# Designing a minibinder for a RES domain-containing protein

The target is a RES domain-containing protein from Pseudomonadota.

Target sequence: MRVYRITAPAYVGRALSGEGAARFPGRWNSAGTRVAYTASSASLAILEMLVHVDRRAVPADRRLLTFEVPDDAIAALDKRPRGWDRLPYSAEVRRAGDAWVRGGASLALRVPSAVVRHEHNVLINPAHARFAEIRLLADEPLALDARLFECDD

Starting binder sequence: MKIEEKLKILLSSSFEASLRIDYEKDDEEKRNEYIKEIKKYLGPKVDYEIVPKKNYLQVTINK

Computed backbone of the complex, before any changes:
């Protein structure tokens, strides 16, 4: 399965380390838990980046990374925790992600996207024994269509 | 919206995210005040970038 992540040029070599998320937690992890967040499509990766802040603040030098994760290394989320789509992020959702990392049950976990509810993000556990099976397939400049930033005054 | 409120929104992203903090063109005093406030809120670190422009700061969280 191909998964997608947008990152700074300096972070390409450690894009899946989960160190950034351990410091600044996402929806599915607490501080101190290393998780790499990827999207199931390049368009979802772009939308996940754009929904939280000024779209015109996106630096021009971002990289779009494509990784291949073995299909048999991807588990599905058994049940959606209470408040999985809530803002602010739910403690139950953080605990579910933390427990998945701690348990080492799978290399990757397919979780629903709160941004595009019919689509999924893919969590990567960088401490999992199968982590070295993930391959970087592409490292490309992120190209955003200028019409995404056209706003009426 | 206060800088702290904008930073809370930025930090809530599960992915890399960026925000823009506006100031008047060439207002170095306000720019430096905002940089100081952002660093105080985010703490010492390597997982964010602050890039000053003529009339705004570009702040990026690298997750």

None of these binders was made or tested, so every structure and binding outcome here is a computed prediction.

1. What happens when the starting binder takes the swaps Leu10Glu and Ser14Asn? Leu10 has no lasting contact with the target, while Ser14 rests against target Tyr37 and hydrogen-bonds to Tyr89 and the Arg27 backbone. Predicted binding is essentially unchanged, so the starting binder remains the working design. Asn14 keeps the serine's contacts except the bond to Tyr89, and Glu10 only grazes target His52.

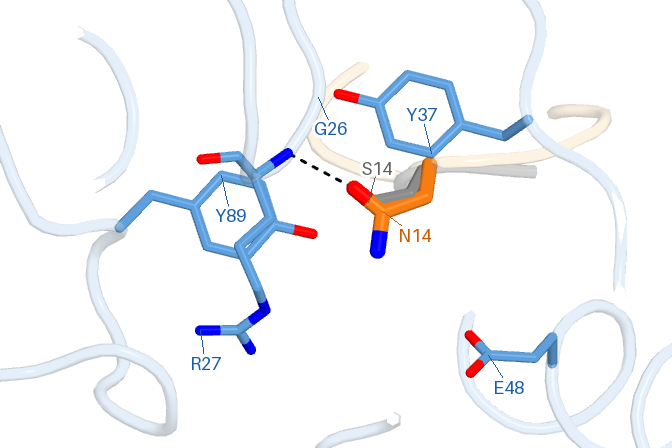
Ser14Asn near target Arg27, Tyr37 and Tyr89, with the old side chain in gray, the new one in orange and target residues in blue. These views use one predicted model apiece and draw its polar contacts as dashes; the discussion ignores those that don't recur across predictions.

2. How does Ser14Asn fare alongside Glu16Met, Lys45Glu and Asn62Asp? Glu16 touches target Thr7, hydrogen-bonds to the Ala8 backbone and forms a salt bridge with Arg62. Lys45 lies against target Arg23, and Asn62 against target Tyr11. This design is predicted to bind better and becomes the working design. Met16 meets target Met49, Pro59 and Arg62, while Asp62 takes over the Ala8 bond and the salt bridge. Glu45 makes only faint contact. Adding a hydrophobic contact while preserving the polar ones may help, though no swap can be credited alone.

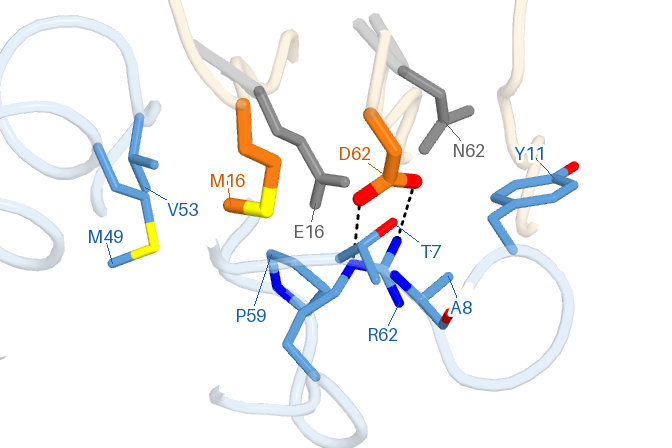
Glu16Met and Asn62Asp with target Ala8, Tyr11, Met49, Pro59 and Arg62.

3. What does Asp47Met do by itself? The loop residue Asp47 sits against target Tyr11 and forms a salt bridge with Arg14. The swap is predicted to boost binding and is carried forward. Met47 gives up the salt bridge but touches both residues, and the binder's Glu45 backbone gains a hydrogen bond to Arg14. A nonpolar side chain probably suits the tyrosine ring better than a charged one.

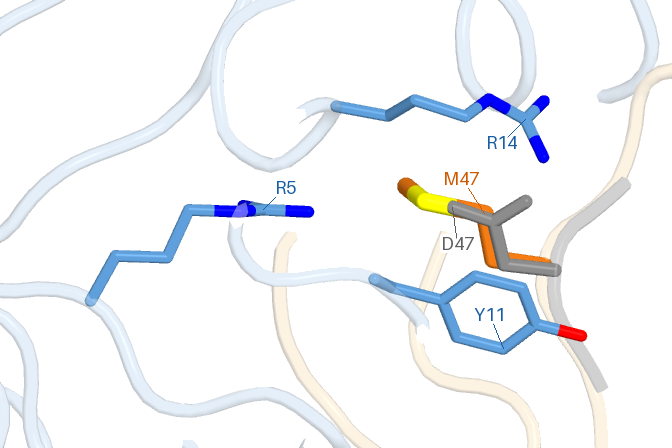
Asp47Met beside target Tyr11 and Arg14.

4. What about Leu11Lys, Arg20Ile, Thr60Ile and Asp62Leu? Leu11 contacts target Phe24, Arg20 meets target Asp54 and Arg56, and Thr60 touches target Pro59 and Arg62. Asp62 bonds to the target's Arg5 and Ala8 backbones and pairs with Arg62. The result is expected to be a weaker binder and is set aside. Leu62 retains only a contact with target Tyr11, Lys11 leaves Phe24, and the isoleucines each touch less of the target. The lost polar bonds and the lost contact with Phe24 are both plausible causes.

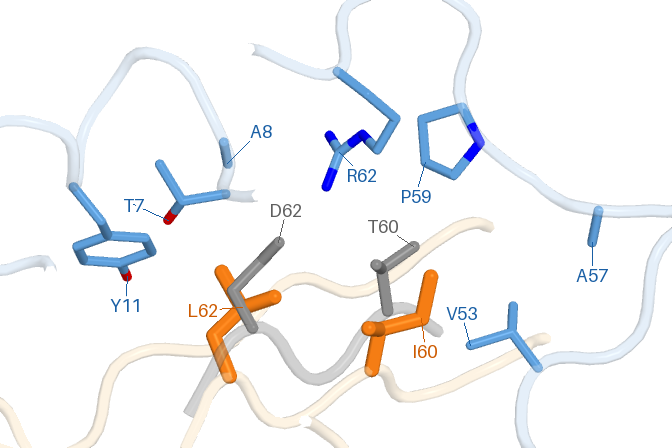
Asp62Leu and Thr60Ile with target Ala8, Tyr11, Pro59 and Arg62.

5. How do Leu10Arg, Ser13Ala, Phe15Glu and Met47Gly play out? Ser13 touches target His52, which Leu10 just brushes. Phe15 nestles among target Tyr37, Thr38, Ala39, Glu48 and Asn121, and Met47 lies along target Tyr11 and Arg14. The combination is computed to be strongly unfavorable. Glu15 ends up at target Leu87 and Tyr89, and the other new residues make little or no contact. A carboxylate is probably a poor substitute for a ring beside acidic Glu48, although the other losses may matter too.

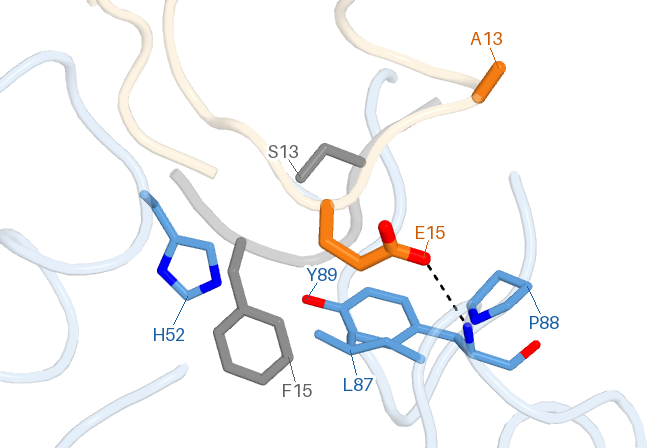
Phe15Glu and Ser13Ala with target His52, Leu87 and Tyr89, the old binder overlaid on the new pose.

6. What comes of Leu11Met, Ser12Leu, Ala17Ser and Arg20His? Leu11 and Ala17 touch target Phe24 and His52, respectively, while the backbones of Ser12 and Arg20 bond to target Tyr89 and Asp54. This design is predicted to bind much worse. The first three positions keep their contacts, but His20 bonds to the target's Arg56 backbone instead, and binder Ser18 loses hydrogen bonds to the His52 and Asp54 backbones. Poorer alignment of the binder's first strand with the target may be responsible.

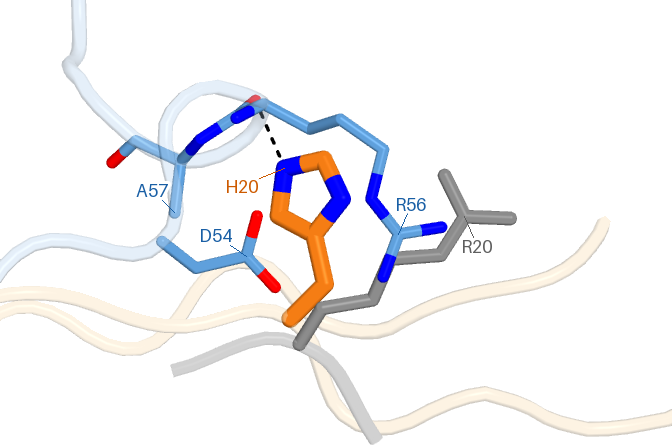
Arg20His beside target Asp54, Arg56 and Ala57.

7. What if the swaps are Leu11Val and Arg20Ala? Leu11 leans on target Phe24, and Arg20 bonds through its backbone to target Asp54 while holding its positive charge near Arg56. The pair is predicted to boost binding greatly, and both join the working design. Val11 still reaches Phe24, Ala20 hardly meets the target, and binder Met16 gains contacts with target Ile6 and Thr7. Removing bulk and charge repulsion at position 20 may let the binder settle more closely, but the valine could contribute as well.

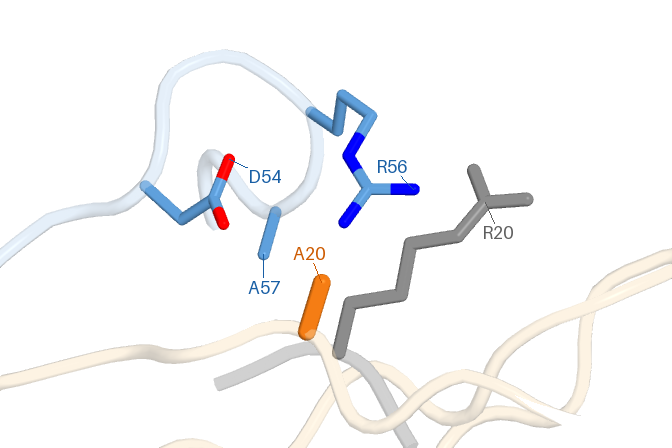
Arg20Ala beside target Asp54, Arg56 and Ala57.

8. Where do Ser12Phe, Ser18His, Ile61Tyr and Asp62Val lead? Ser12 bonds through its backbone to target Tyr89, and Ser18 to the backbones of target His52, Asp54 and Ala57. Ile61 skims target Phe24, and Asp62 touches target Ala8 and Tyr11. Together the swaps are predicted to diminish binding. Phe12 and Tyr61 add contact with target Leu87 and Gly20, respectively, but His18 lacks the serine's hydrogen bonds and Val62 makes only glancing contact. The added rings apparently do not make up for those losses.

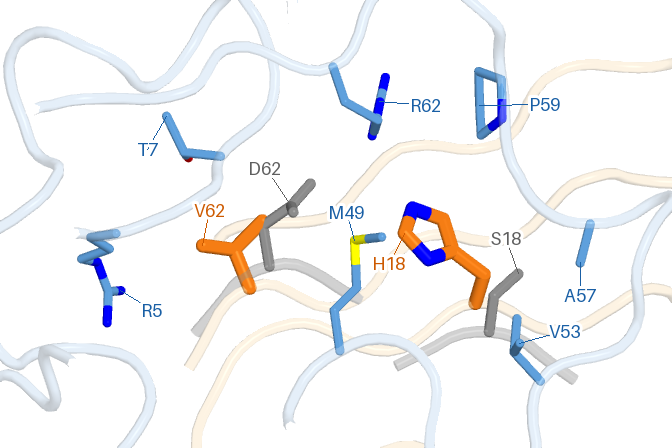
Ser18His and Asp62Val with target Arg5, Thr7, Met49, Ala57 and Pro59.

9. How does the binder respond to Phe15Asn and Glu45Asn? Phe15 occupies its pocket by target Tyr37, whereas Glu45 scarcely reaches target Arg23. This design is predicted to bind worse. Asn15 leaves the pocket and hydrogen-bonds to target Arg5, while Asn45 stays peripheral. Losing the ring is the likelier cause.

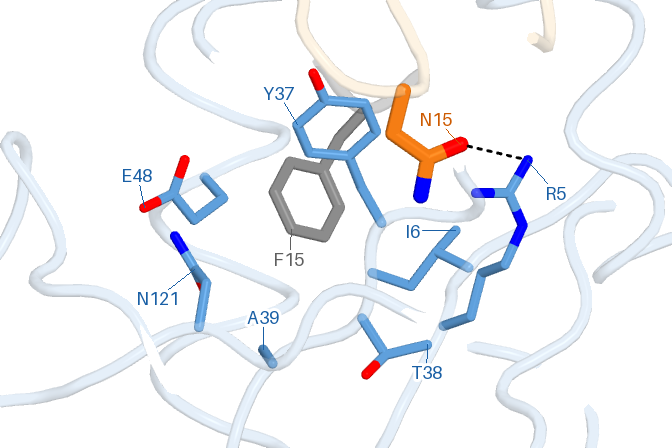
Phe15Asn with target Arg5, Tyr37, Thr38, Ala39, Glu48 and Asn121.

10. What is the effect of Phe15Met, Asp22Pro, Leu42Tyr and Asp62Asn? Phe15 sits in its pocket, Asp22 forms a salt bridge with target Arg56, Leu42 touches target Phe24, and Asp62 meets target Ala8 and Tyr11. A much weaker binder is expected. Met15 stays in the pocket but misses target Asn121, and Pro22 loses the salt bridge. Tyr42 and Asn62 form hydrogen bonds with target Arg23 and Ala8, respectively. Incomplete pocket filling could be the trouble, as could putting proline in a strand.

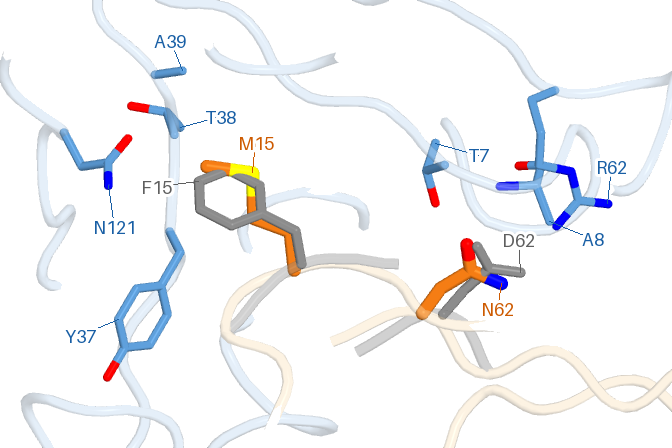
Phe15Met and Asp62Asn with target Ala8, Tyr37, Thr38, Ala39 and Asn121.

11. What do Phe15Tyr and Leu42Gln change? Phe15 lies between target Tyr37 and Glu48, and Leu42 rests on target Phe24. The pair is computed to be highly unfavorable. Tyr15 shifts to target Arg5, Ile6, Ala45 and Met49, bonding to the Ala45 backbone, and Gln42 loses touch with the target. Binder Asn14 also loses its bonds to target Arg27 and Tyr89. The pocket may have no room for the extra hydroxyl, though that cannot be separated from the loss at Phe24.

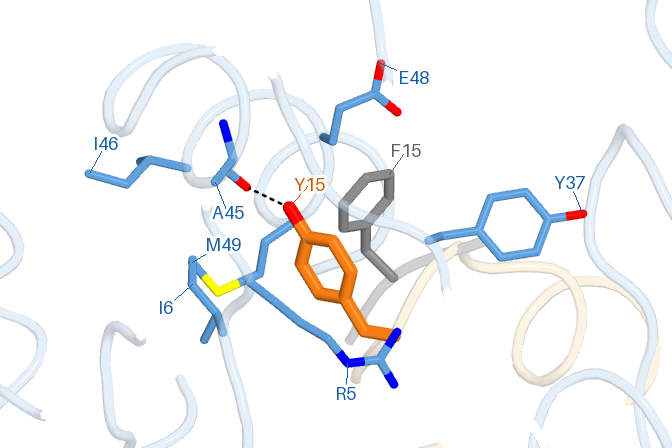
Phe15Tyr with target Arg5, Ile6, Tyr37, Ala45 and Met49.

12. What does Ala20Glu do alone? Ala20 has only fleeting contact with target Asp54, Arg56 and Ala57. The swap is predicted to diminish binding sharply. Glu20 forms a salt bridge with Arg56 but also sits near negatively charged Asp54, and binder Met16 loses target Ile6 and Thr7. With both charges present on this target loop, a long side chain of either sign probably meets repulsion, and its bulk may displace the strand.

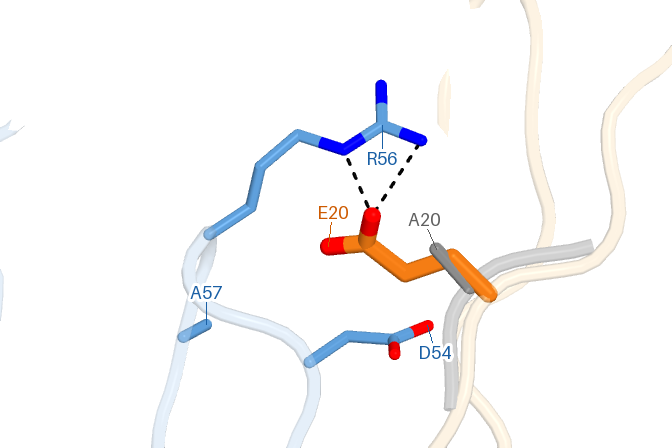
Ala20Glu beside target Asp54, Arg56 and Ala57.

13. How about Asn14Ile with Met16Gln? Asn14 hydrogen-bonds to target Tyr89 and the Arg27 backbone, and Met16 contacts target Ile6, Thr7, Met49 and Arg62. This design is predicted to bind far worse. Ile14 touches target Tyr37 and Glu48 without those bonds, and Gln16 keeps only Ile6 and Met49. Between them, binder Phe15 slips away from target Thr38, Ala39 and Asn121, suggesting that its neighbors help seat the ring.

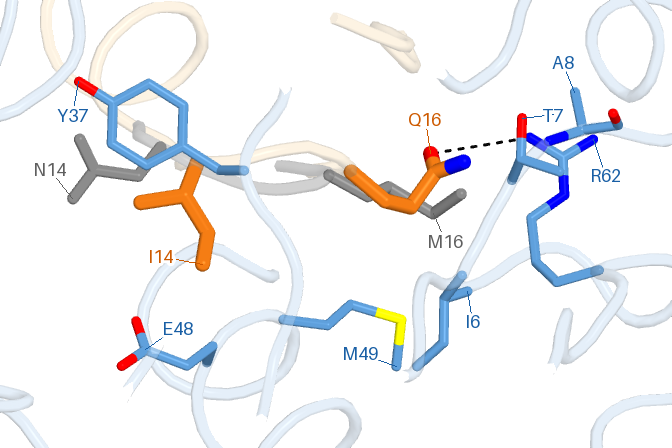
Met16Gln and Asn14Ile with target Ile6, Thr7, Tyr37, Glu48 and Met49.

14. What follows from Ala20Gln, Met47Leu, Tyr56Trp and Gln58Tyr? Ala20 sits loosely near target Asp54, and Met47 touches target Ala10 and Tyr11. Tyr56 bonds to the target's Arg56 backbone, and Gln58 meets target Ala57. The set is computed to be very unfavorable. Leu47 and Tyr58 keep the old contacts, but Trp56 loses the hydrogen bond. Gln20 engages Asp54 and Arg56 while binder Met16 again loses target Ile6 and Thr7, hinting that even uncharged bulk at position 20 is costly.

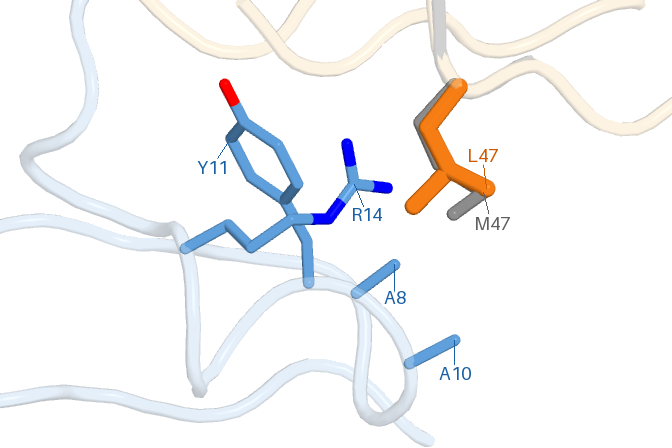
Met47Leu with target Ala8, Ala10, Tyr11 and Arg14.

15. And Met47Leu on its own? In the working design, Met47 lies against target Ala10 and Tyr11. This version is predicted to bind about equally well, so methionine stays. Leu47 keeps the Tyr11 contact, suggesting that either hydrophobic side chain serves and that the drop in design 14 came mainly from the other swaps.

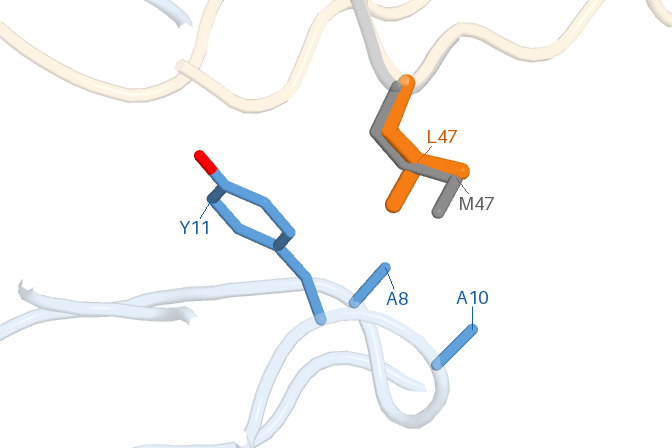
Met47Leu with target Ala8, Ala10 and Tyr11.

16. What happens with Phe15Ser and Ser18Ile? Phe15 fills the pocket by target Tyr37, and Ser18 bonds to the backbones of target His52, Asp54 and Ala57. The result is expected to be a far weaker binder. Ser15 only brushes target Arg5 and Tyr37. Ile18 reaches target Met49 and Val58 but retains just the Asp54 hydrogen bond. An emptied pocket and a loosened strand probably both contribute.

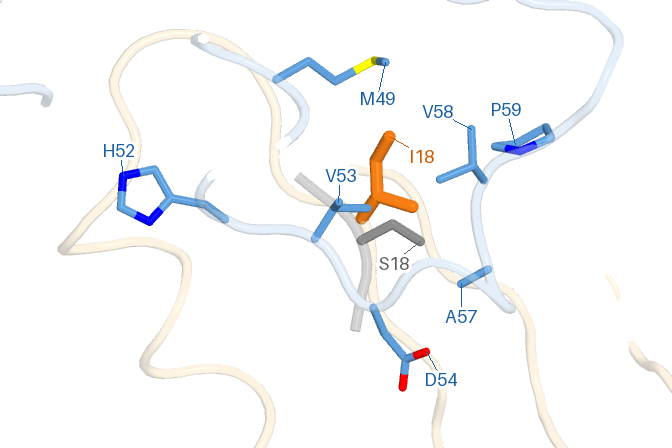
Ser18Ile with target Met49, His52, Val53, Asp54, Ala57 and Val58.

The best binder overall, by prediction, is design 7. It carries Leu11Val, Ser14Asn, Glu16Met, Arg20Ala, Lys45Glu, Asp47Met and Asn62Asp, and is expected to bind far better than the start.

Final binder sequence: MKIEEKLKILVSSNFMASLAIDYEKDDEEKRNEYIKEIKKYLGPEVMYEIVPKKNYLQVTIDK

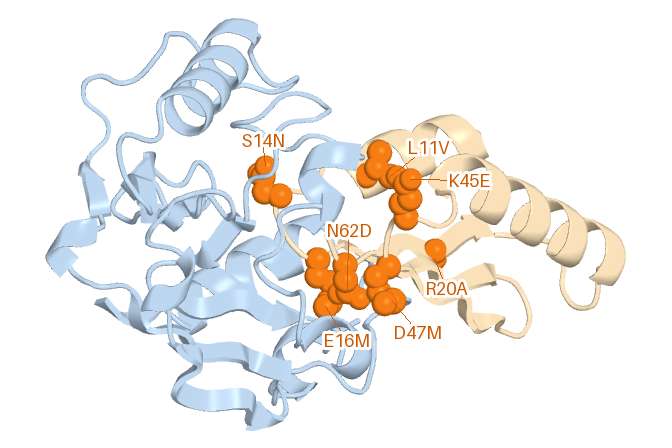
The final complex, with the target in pale blue, the binder in pale orange and side chains that differ from the start as orange spheres.

The predictions favor a binder anchored by Phe15 in the pocket formed by target Tyr37, Thr38, Ala39, Glu48 and Asn121. Every design that replaces it is predicted to bind worse, although each also carries other swaps. Beside it, they favor a small hydrogen-bonding residue at 14 and hydrophobic methionine at 16. Along the binder's first strand, serine at 18 and alanine at 20 appear to suit close backbone pairing with the target around His52 and Asp54.

Elsewhere, the predictions favor methionine or leucine at binder position 47, against target Tyr11. With less certainty, they favor nonpolar residues at 11 and 42 against target Phe24, aspartate at 22 and 62, and tyrosine at 56. They argue against long or charged side chains at 20, and against giving up the hydrogen bonds at 14 and 18 for extra bulk. A salt bridge alone is a poor guide here: one swap that removes a bridge at 47 improves predicted binding, while one that adds a bridge at 20 sharply reduces it.